# A minibinder against the ribonuclease VapC

VapC is a bacterial ribonuclease, the toxin of a widespread family of toxin–antitoxin systems.

Target sequence: MSGLAFFDTNILVYADDAARPEKQARAIALFAEHLRRGTAVVSLQVLQEYFAAATRKLGLAAEIAQRKVEILARARVVQFDATDIIAAIELHRLKQLSFWDALIVHAARCAGAAVLYTEDLHTGGVAGGVRVVNPFAKGSLLE

Starting binder sequence: MIDIKEFFDFDDFDKFEKALVSFFFNVFPPDSKYYKTFKLFYKRFKKKKKNNPDYTNADLIDKFGDFFAWIL

A model of the two together, with the target as the first chain:
Amino acid sequence: MSGLAFFDTNILVYADDAARPEKQARAIALFAEHLRRGTAVVSLQVLQEYFAAATRKLGLAAEIAQRKVEILARARVVQFDATDIIAAIELHRLKQLSFWDALIVHAARCAGAAVLYTEDLHTGGVAGGVRVVNPFAKGSLLE
Amino acid sequence: MIDIKEFFDFDDFDKFEKALVSFFFNVFPPDSKYYKTFKLFYKRFKKKKKNNPDYTNADLIDKFGDFFAWIL
């Protein structure tokens, strides 16, 4: 599916981080655009990690963070079963990704995402057939 | 019903944009928590608009509405 974009947790946490206004503004704009177009993708793991980070690291009240998870859940949500874990292990072994990065890349692949937005992987690379983009890198071509 | 065109030039995107942006900076004044974030959000919108002249007043309202909905 052309235009699908998977959002890693760190991008979504920046959307609440007023201490980093440039990244905050970019993250809000990027996610909101994809959500409006029906092209935003996350996983259950991303929703879980977002709630934990928003409440524990950013100090959002649980009620506020819950409303934001409800917004995030309007994206396409990838769910894993055991075969997905095994596939992520294989990707980890074959592509020299960390296991946790392999889980993210596999979720993006399962969704058919063309792009994985994350700060934690090298921008411009291709991981498992998915183009990895750091939306905060200077001169991002996607924006 | 109020005819917004009496108070704003809805057919002139730049005049409408200035009025809407001014309204949002009243919501986020310079000493507010989200002033810098909104300023930078607007800066990115202007850059993207320059590269895509087909933006309409509806697109502007939608983009700024998305920002407002997330922040609040």

The site on VapC was mostly helical. It took in L12, A15 and D16, the loop residue A18, a stretch from P21 to R36, and Y50, R67, K68, I71 and L72, along with the terminal E143. Its surface mixed aliphatic and aromatic side chains with charges of both signs.

All structures and effects on binding described here were computed, and none was measured. Each variant was made from the best design up to that point, called the reference, and was compared with it. The first reference was the 72-residue starting binder, which the modelling could not place on VapC with confidence.

## The binder's loops and helices

The first variant was L72Y, at the binder's last residue, and the verdict was that predicted binding deteriorated. Tyrosine offered an aromatic ring and a hydroxyl in place of an aliphatic chain. Neither design had a dependable position on the target, so no particular contact could account for the decline.

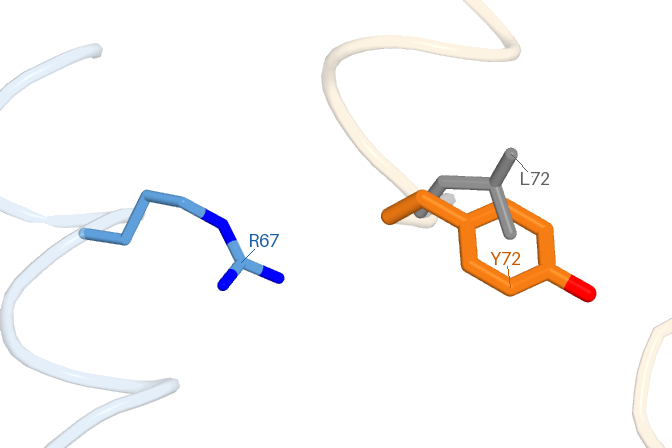
L72Y near target R67, with the old side chain in gray, the new one in orange and target residues in blue. Throughout, dashed lines are the polar contacts of just the one model drawn; the text counts only contacts that most of the models share.

K48F in binder helix 2, combined with L72K, was expected to come out behind the reference if tested. The pair removed a positive charge from the helix and added one at the chain's end. The binder's placement remained uncertain, and the effects of the two replacements could not be separated.

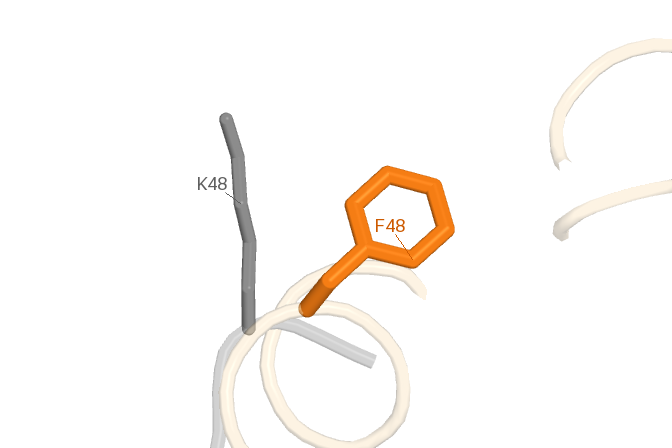
K48F, with the old binder laid onto the new pose and no target residue close enough to draw.

For R44W, also in helix 2, the prediction was a binder likely looser than the reference. Tryptophan supplied a broad nonpolar face where arginine had carried a charge, but no reliable interface formed around it.

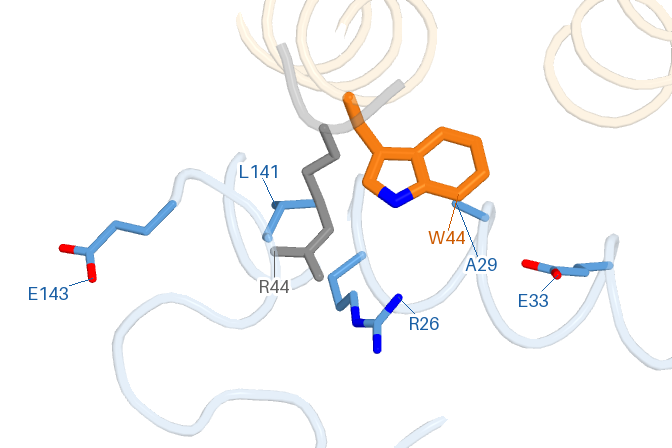
R44W with target R26, A29, E33, L141 and E143.

Set against the reference, the L72F variant was modelled as binding more weakly. Phenylalanine, like tyrosine before it, left the docking unresolved, which suggested that a terminal ring was not enough to anchor this binder.

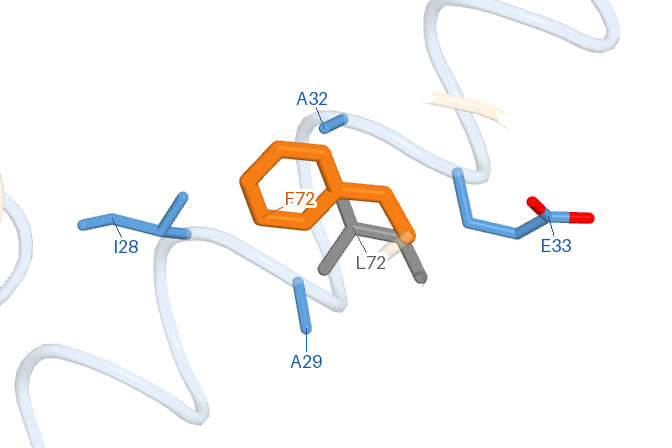
L72F with target I28, A29, A32 and E33, the old binder laid onto the new pose.

With Y34W, in the loop before helix 2, predicted binding went down. The replacement enlarged an aromatic side chain and removed its hydroxyl, but there were no trustworthy contacts from which to read a cause.

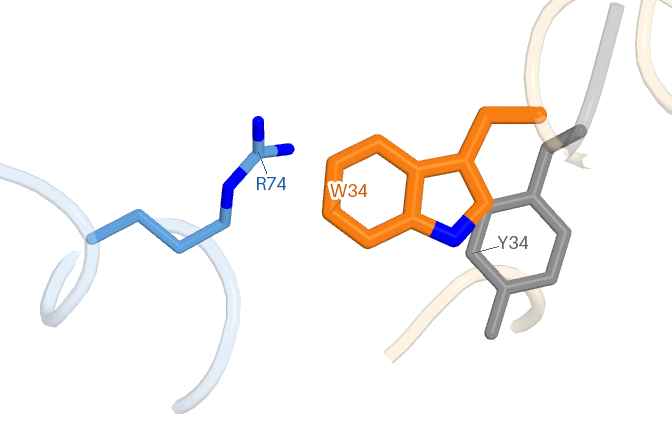
Y34W near target R74, with the old binder laid onto the new pose.

Within the binder, F67W in helix 3 together with L72E decreased the computed affinity. A larger ring and a terminal acid arrived at once, and the complex stayed too poorly defined to attribute the loss to either.

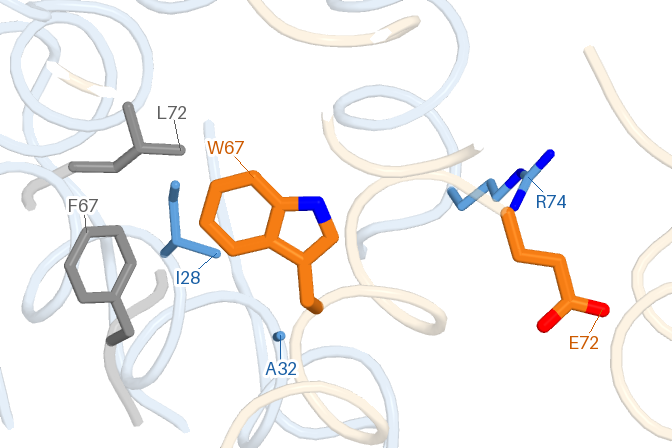
F67W and L72E with target I28, A32 and R74, the old binder laid onto the new pose.

The upshot for T37S, in helix 2, was a decline in predicted binding. Serine kept the hydroxyl of threonine and gave up its methyl group. With no settled complex, it was unclear whether that methyl had served the target contact or the binder's own fold.

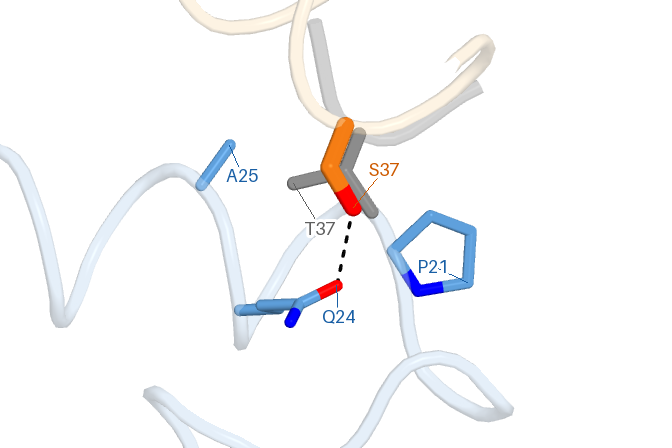
T37S with target P21, Q24 and A25.

A variant combining F41A in helix 2 with D66S in helix 3 was forecast to trail the reference. It shed an aromatic ring and a negative charge, and it too found no convincing seat on VapC. The starting binder therefore remained the reference.

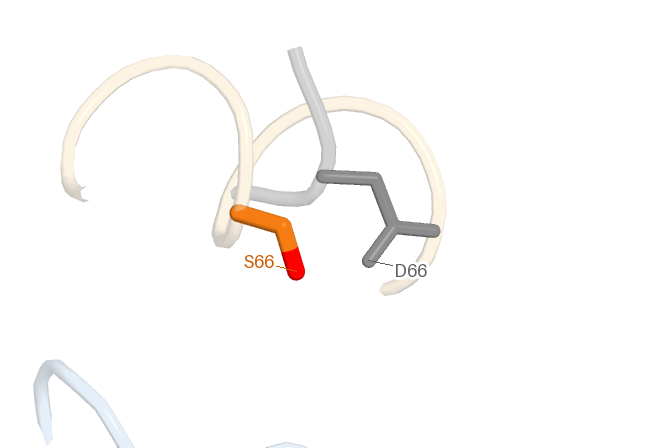
D66S, with the old binder laid onto the new pose and no target residue within drawing range.

## The surfaces around target R36 and P21

K63D, in helix 3, gave a binder predicted to be tighter than the reference. The complex now took on a defined arrangement, in which binder D63 formed a salt bridge with target R36. A lysine in that place would have set one positive charge against another, so the reversal plausibly turned repulsion into attraction and helped fix the binder's orientation. K63D was carried forward.

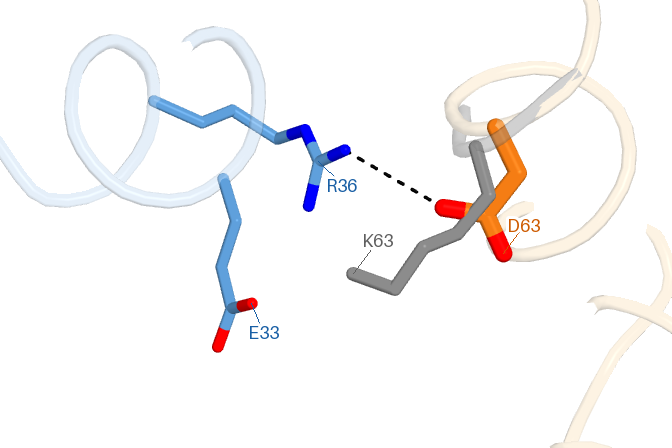
K63D with target E33 and R36.

Compared with this new reference, the L40F variant was computed to bind more tightly. Leucine in helix 2 had rested against target P21 and E22, and phenylalanine met the same residues. Aromatic rings often sit well against proline, so a better fit was a reasonable inference, although the unchanged partners did not establish it. Binder Y34 lost its contact with target Q24, but the balance was favorable and L40F was retained.

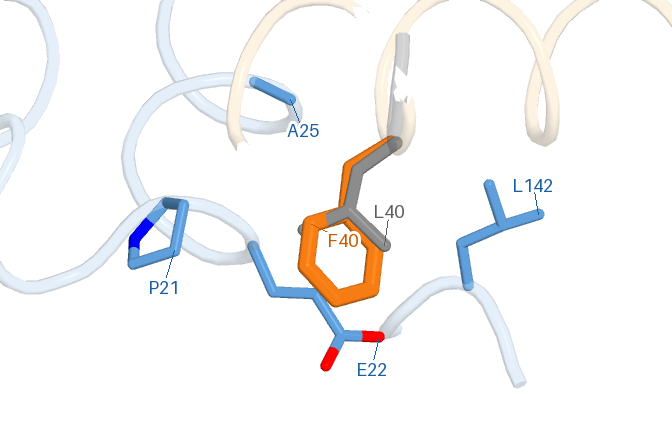
L40F with target P21, E22, A25 and L142.

## The end of helix 3 and the loop before helix 2

When W70R was paired with L72A, predicted binding fell steeply and the binder lost its defined position. In the reference, binder W70 had nestled among target A15, D16, I28, Y50, K68, I71 and L72. It had hydrogen-bonded to D16 and to the backbone of A15, while its own backbone bonded to K68. Binder L72 had contributed a backbone hydrogen bond to target R67.

Tryptophan suited such a pocket because it combined a rigid nonpolar surface with a hydrogen-bond donor. Arginine could donate hydrogen bonds but could not fill the same shape. Its introduction was the likelier cause of the collapse, though no variant separated it from L72A.

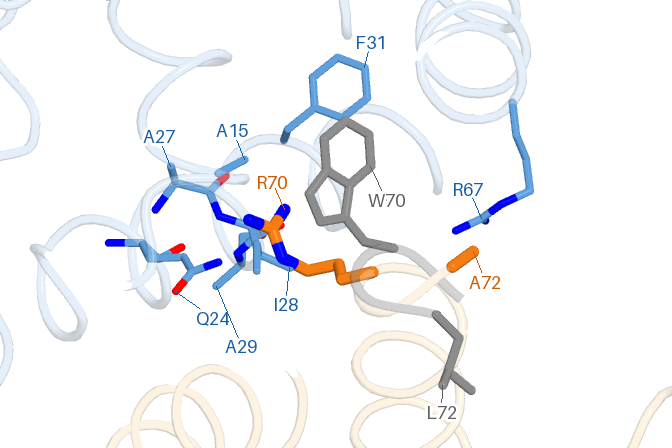
W70R and L72A with target A15, Q24, I28, F31 and R67, the variant laid onto the earlier design's pose.

The neighboring replacement I71D sharply decreased the binder's modelled affinity. Binder I71 had only grazed target Q24, I28, R67 and K68, yet with aspartate the whole placement became unreliable. Such light contacts did not explain so large a loss. A charge beside the nonpolar I28 may have been costly, or aspartate, a poor helix former, may have disturbed the turn holding W70.

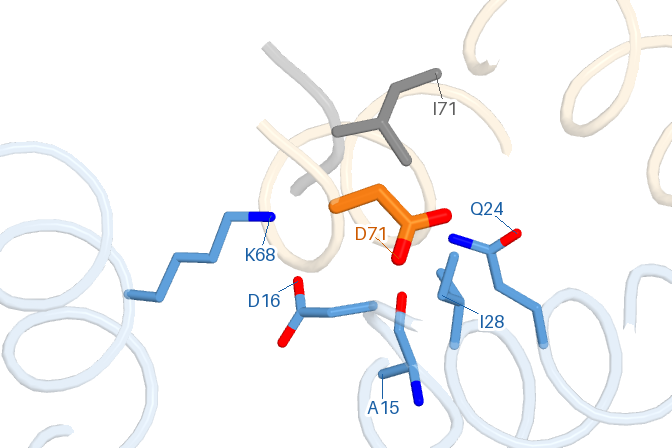
I71D with target A15, D16, Q24, I28 and K68, the variant laid onto the earlier design's pose.

For K33D, in the binder loop before helix 2, the result was a large drop in predicted binding. Lysine had leaned against target A18, and with aspartate the complex could no longer be modelled with confidence. That modest contact was an insufficient explanation, and a change in the loop's shape or charge remained only a possibility. The reference still carried just K63D and L40F.

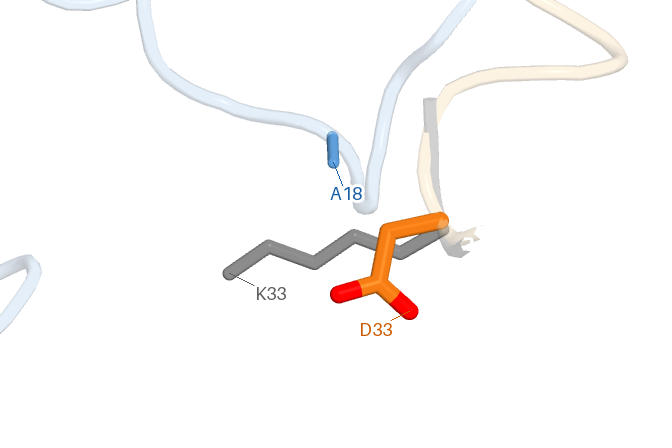
K33D beside target A18.

## The target helix from P21 to R36

K36E and R44I, made together in binder helix 2, were expected to finish ahead of the reference. Binder position 36 touched target P21 as either lysine or glutamate. Binder R44 had lain against target R26 and L142, with its positive charge close to that of R26, whereas I44 rested on A25 and R26.

Relief of that repulsion, with a compact nonpolar side chain left in its place, could have explained the gain. The two replacements were not tried separately, however, and R44W had removed the same charge from the starting binder without benefit, so size or context probably mattered as well. Both replacements passed into the reference.

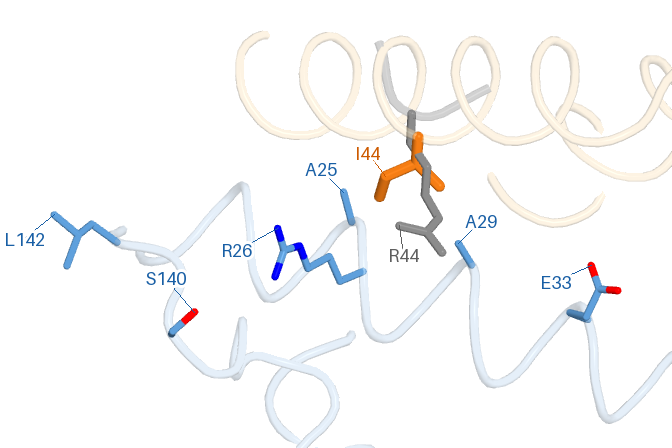
R44I with target A25, R26, A29, E33, S140 and L142.

D66F, in helix 3, yielded a binder likely to be tighter still, according to the modelling. Aspartate had touched target A32 and formed a salt bridge with R36. Phenylalanine gave up that bridge and lay across a hydrophobic patch of target I28, F31, A32, L35 and I71. Meanwhile binder D59 came against R36 and formed a salt bridge of its own.

The exchange appeared to cover nonpolar surface while leaving the target's arginine paired. The earlier D66S had offered no comparable side chain, although it came with another replacement in an unsettled complex. D66F was kept.

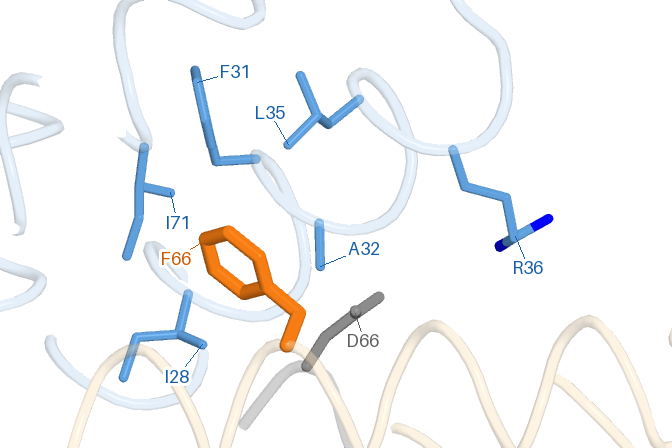
D66F with target I28, F31, A32, L35, R36 and I71.

## Near the two ends of the binder

Measured only by prediction, the A69E variant and the reference bound about equally. Alanine, late in helix 3, had made a backbone hydrogen bond to target R67. Glutamate instead touched target I71 and formed a salt bridge with R74, and binder F41 gained contact with target A25. The new ion pair may simply have offset the lost hydrogen bond and the cost of stripping water from the charges. Alanine stayed in the reference.

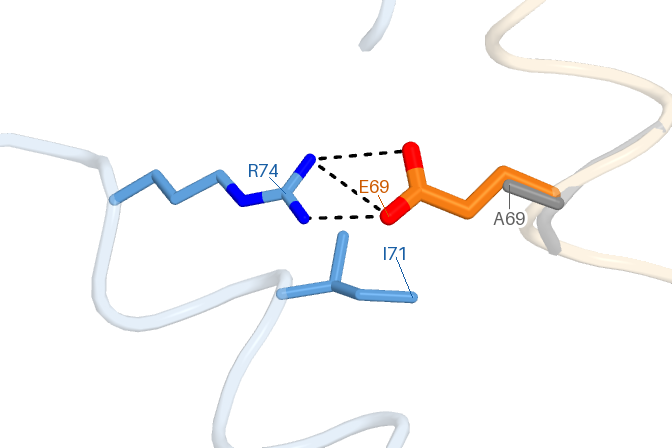
A69E with target I71 and R74.

With F10E, in a loop near the binder's N-terminus, predicted binding stayed essentially where it was. Neither residue made lasting contact with VapC, which probably explained why so drastic a chemical change mattered so little. It was not adopted.

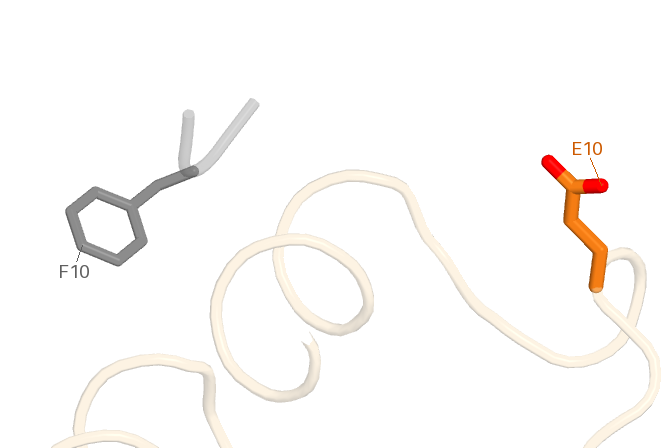
F10E, with the old binder laid onto the new pose and no target residue near enough to show.

L72E, this time on its own, did not appreciably alter the computed affinity and was also left out. Leucine and glutamate each only brushed target R67, and no salt bridge formed. Binder K33 lost its contact with target A18 at no evident net cost, a further sign that this contact alone had not explained the K33D result.

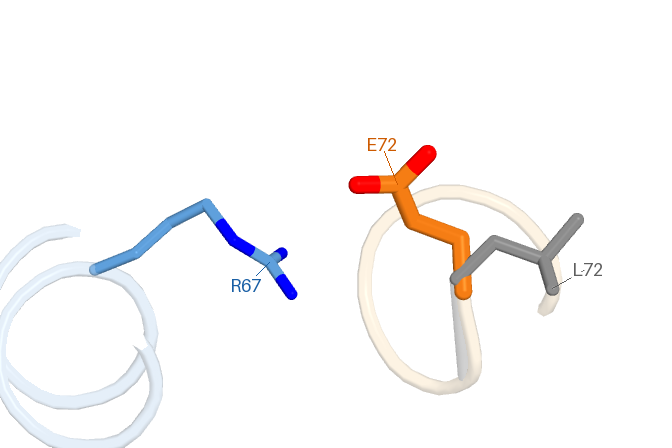
L72E beside target R67.

## The interface as a whole

The best design carried K36E, L40F, R44I, K63D and D66F. It was predicted to bind far better than the starting binder, and its interface was modelled with confidence.

Final binder sequence: MIDIKEFFDFDDFDKFEKALVSFFFNVFPPDSKYYETFKFFYKIFKKKKKNNPDYTNADLIDDFGFFFAWIL

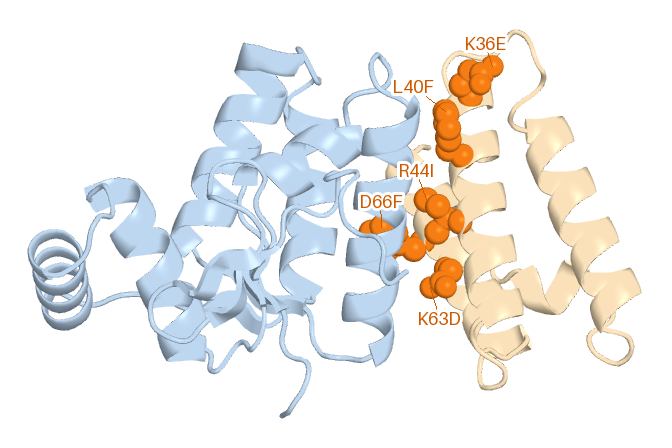
The final complex, with the target in pale blue, the binder in pale orange and the side chains that differ from the start as orange spheres.

The predictions favored a binder that laid two helices against the target's P21 to R36 stretch and covered its nonpolar surface. On binder helix 3, W70 filled the pocket by target A15, D16 and Y50 with a ring that could also hydrogen-bond. An aromatic residue at 66 covered the patch around target F31 and L35, while binder F67 and I71 closed over target I28. Acids at binder positions 59 and 63 paired with target R36.

On helix 2, the favored design placed phenylalanine at 40 against target P21 and E22, and a compact hydrophobic residue at 44 against A25, R26 and A29. Binder T37 hydrogen-bonded to target Q24, F41 lay on I28 and A29, and K48 paired with E33, although it also sat near the like charge of R36.

The predictions argued against lysine at binder position 63, aspartate at 33 or 71, and probably both arginine at 44 and the loss of W70. Glutamate at 10, 69 or 72 brought no clear gain in the docked binder. What VapC appeared to reward was well-fitted nonpolar contact along its helix, with negative charge placed where it could meet R36.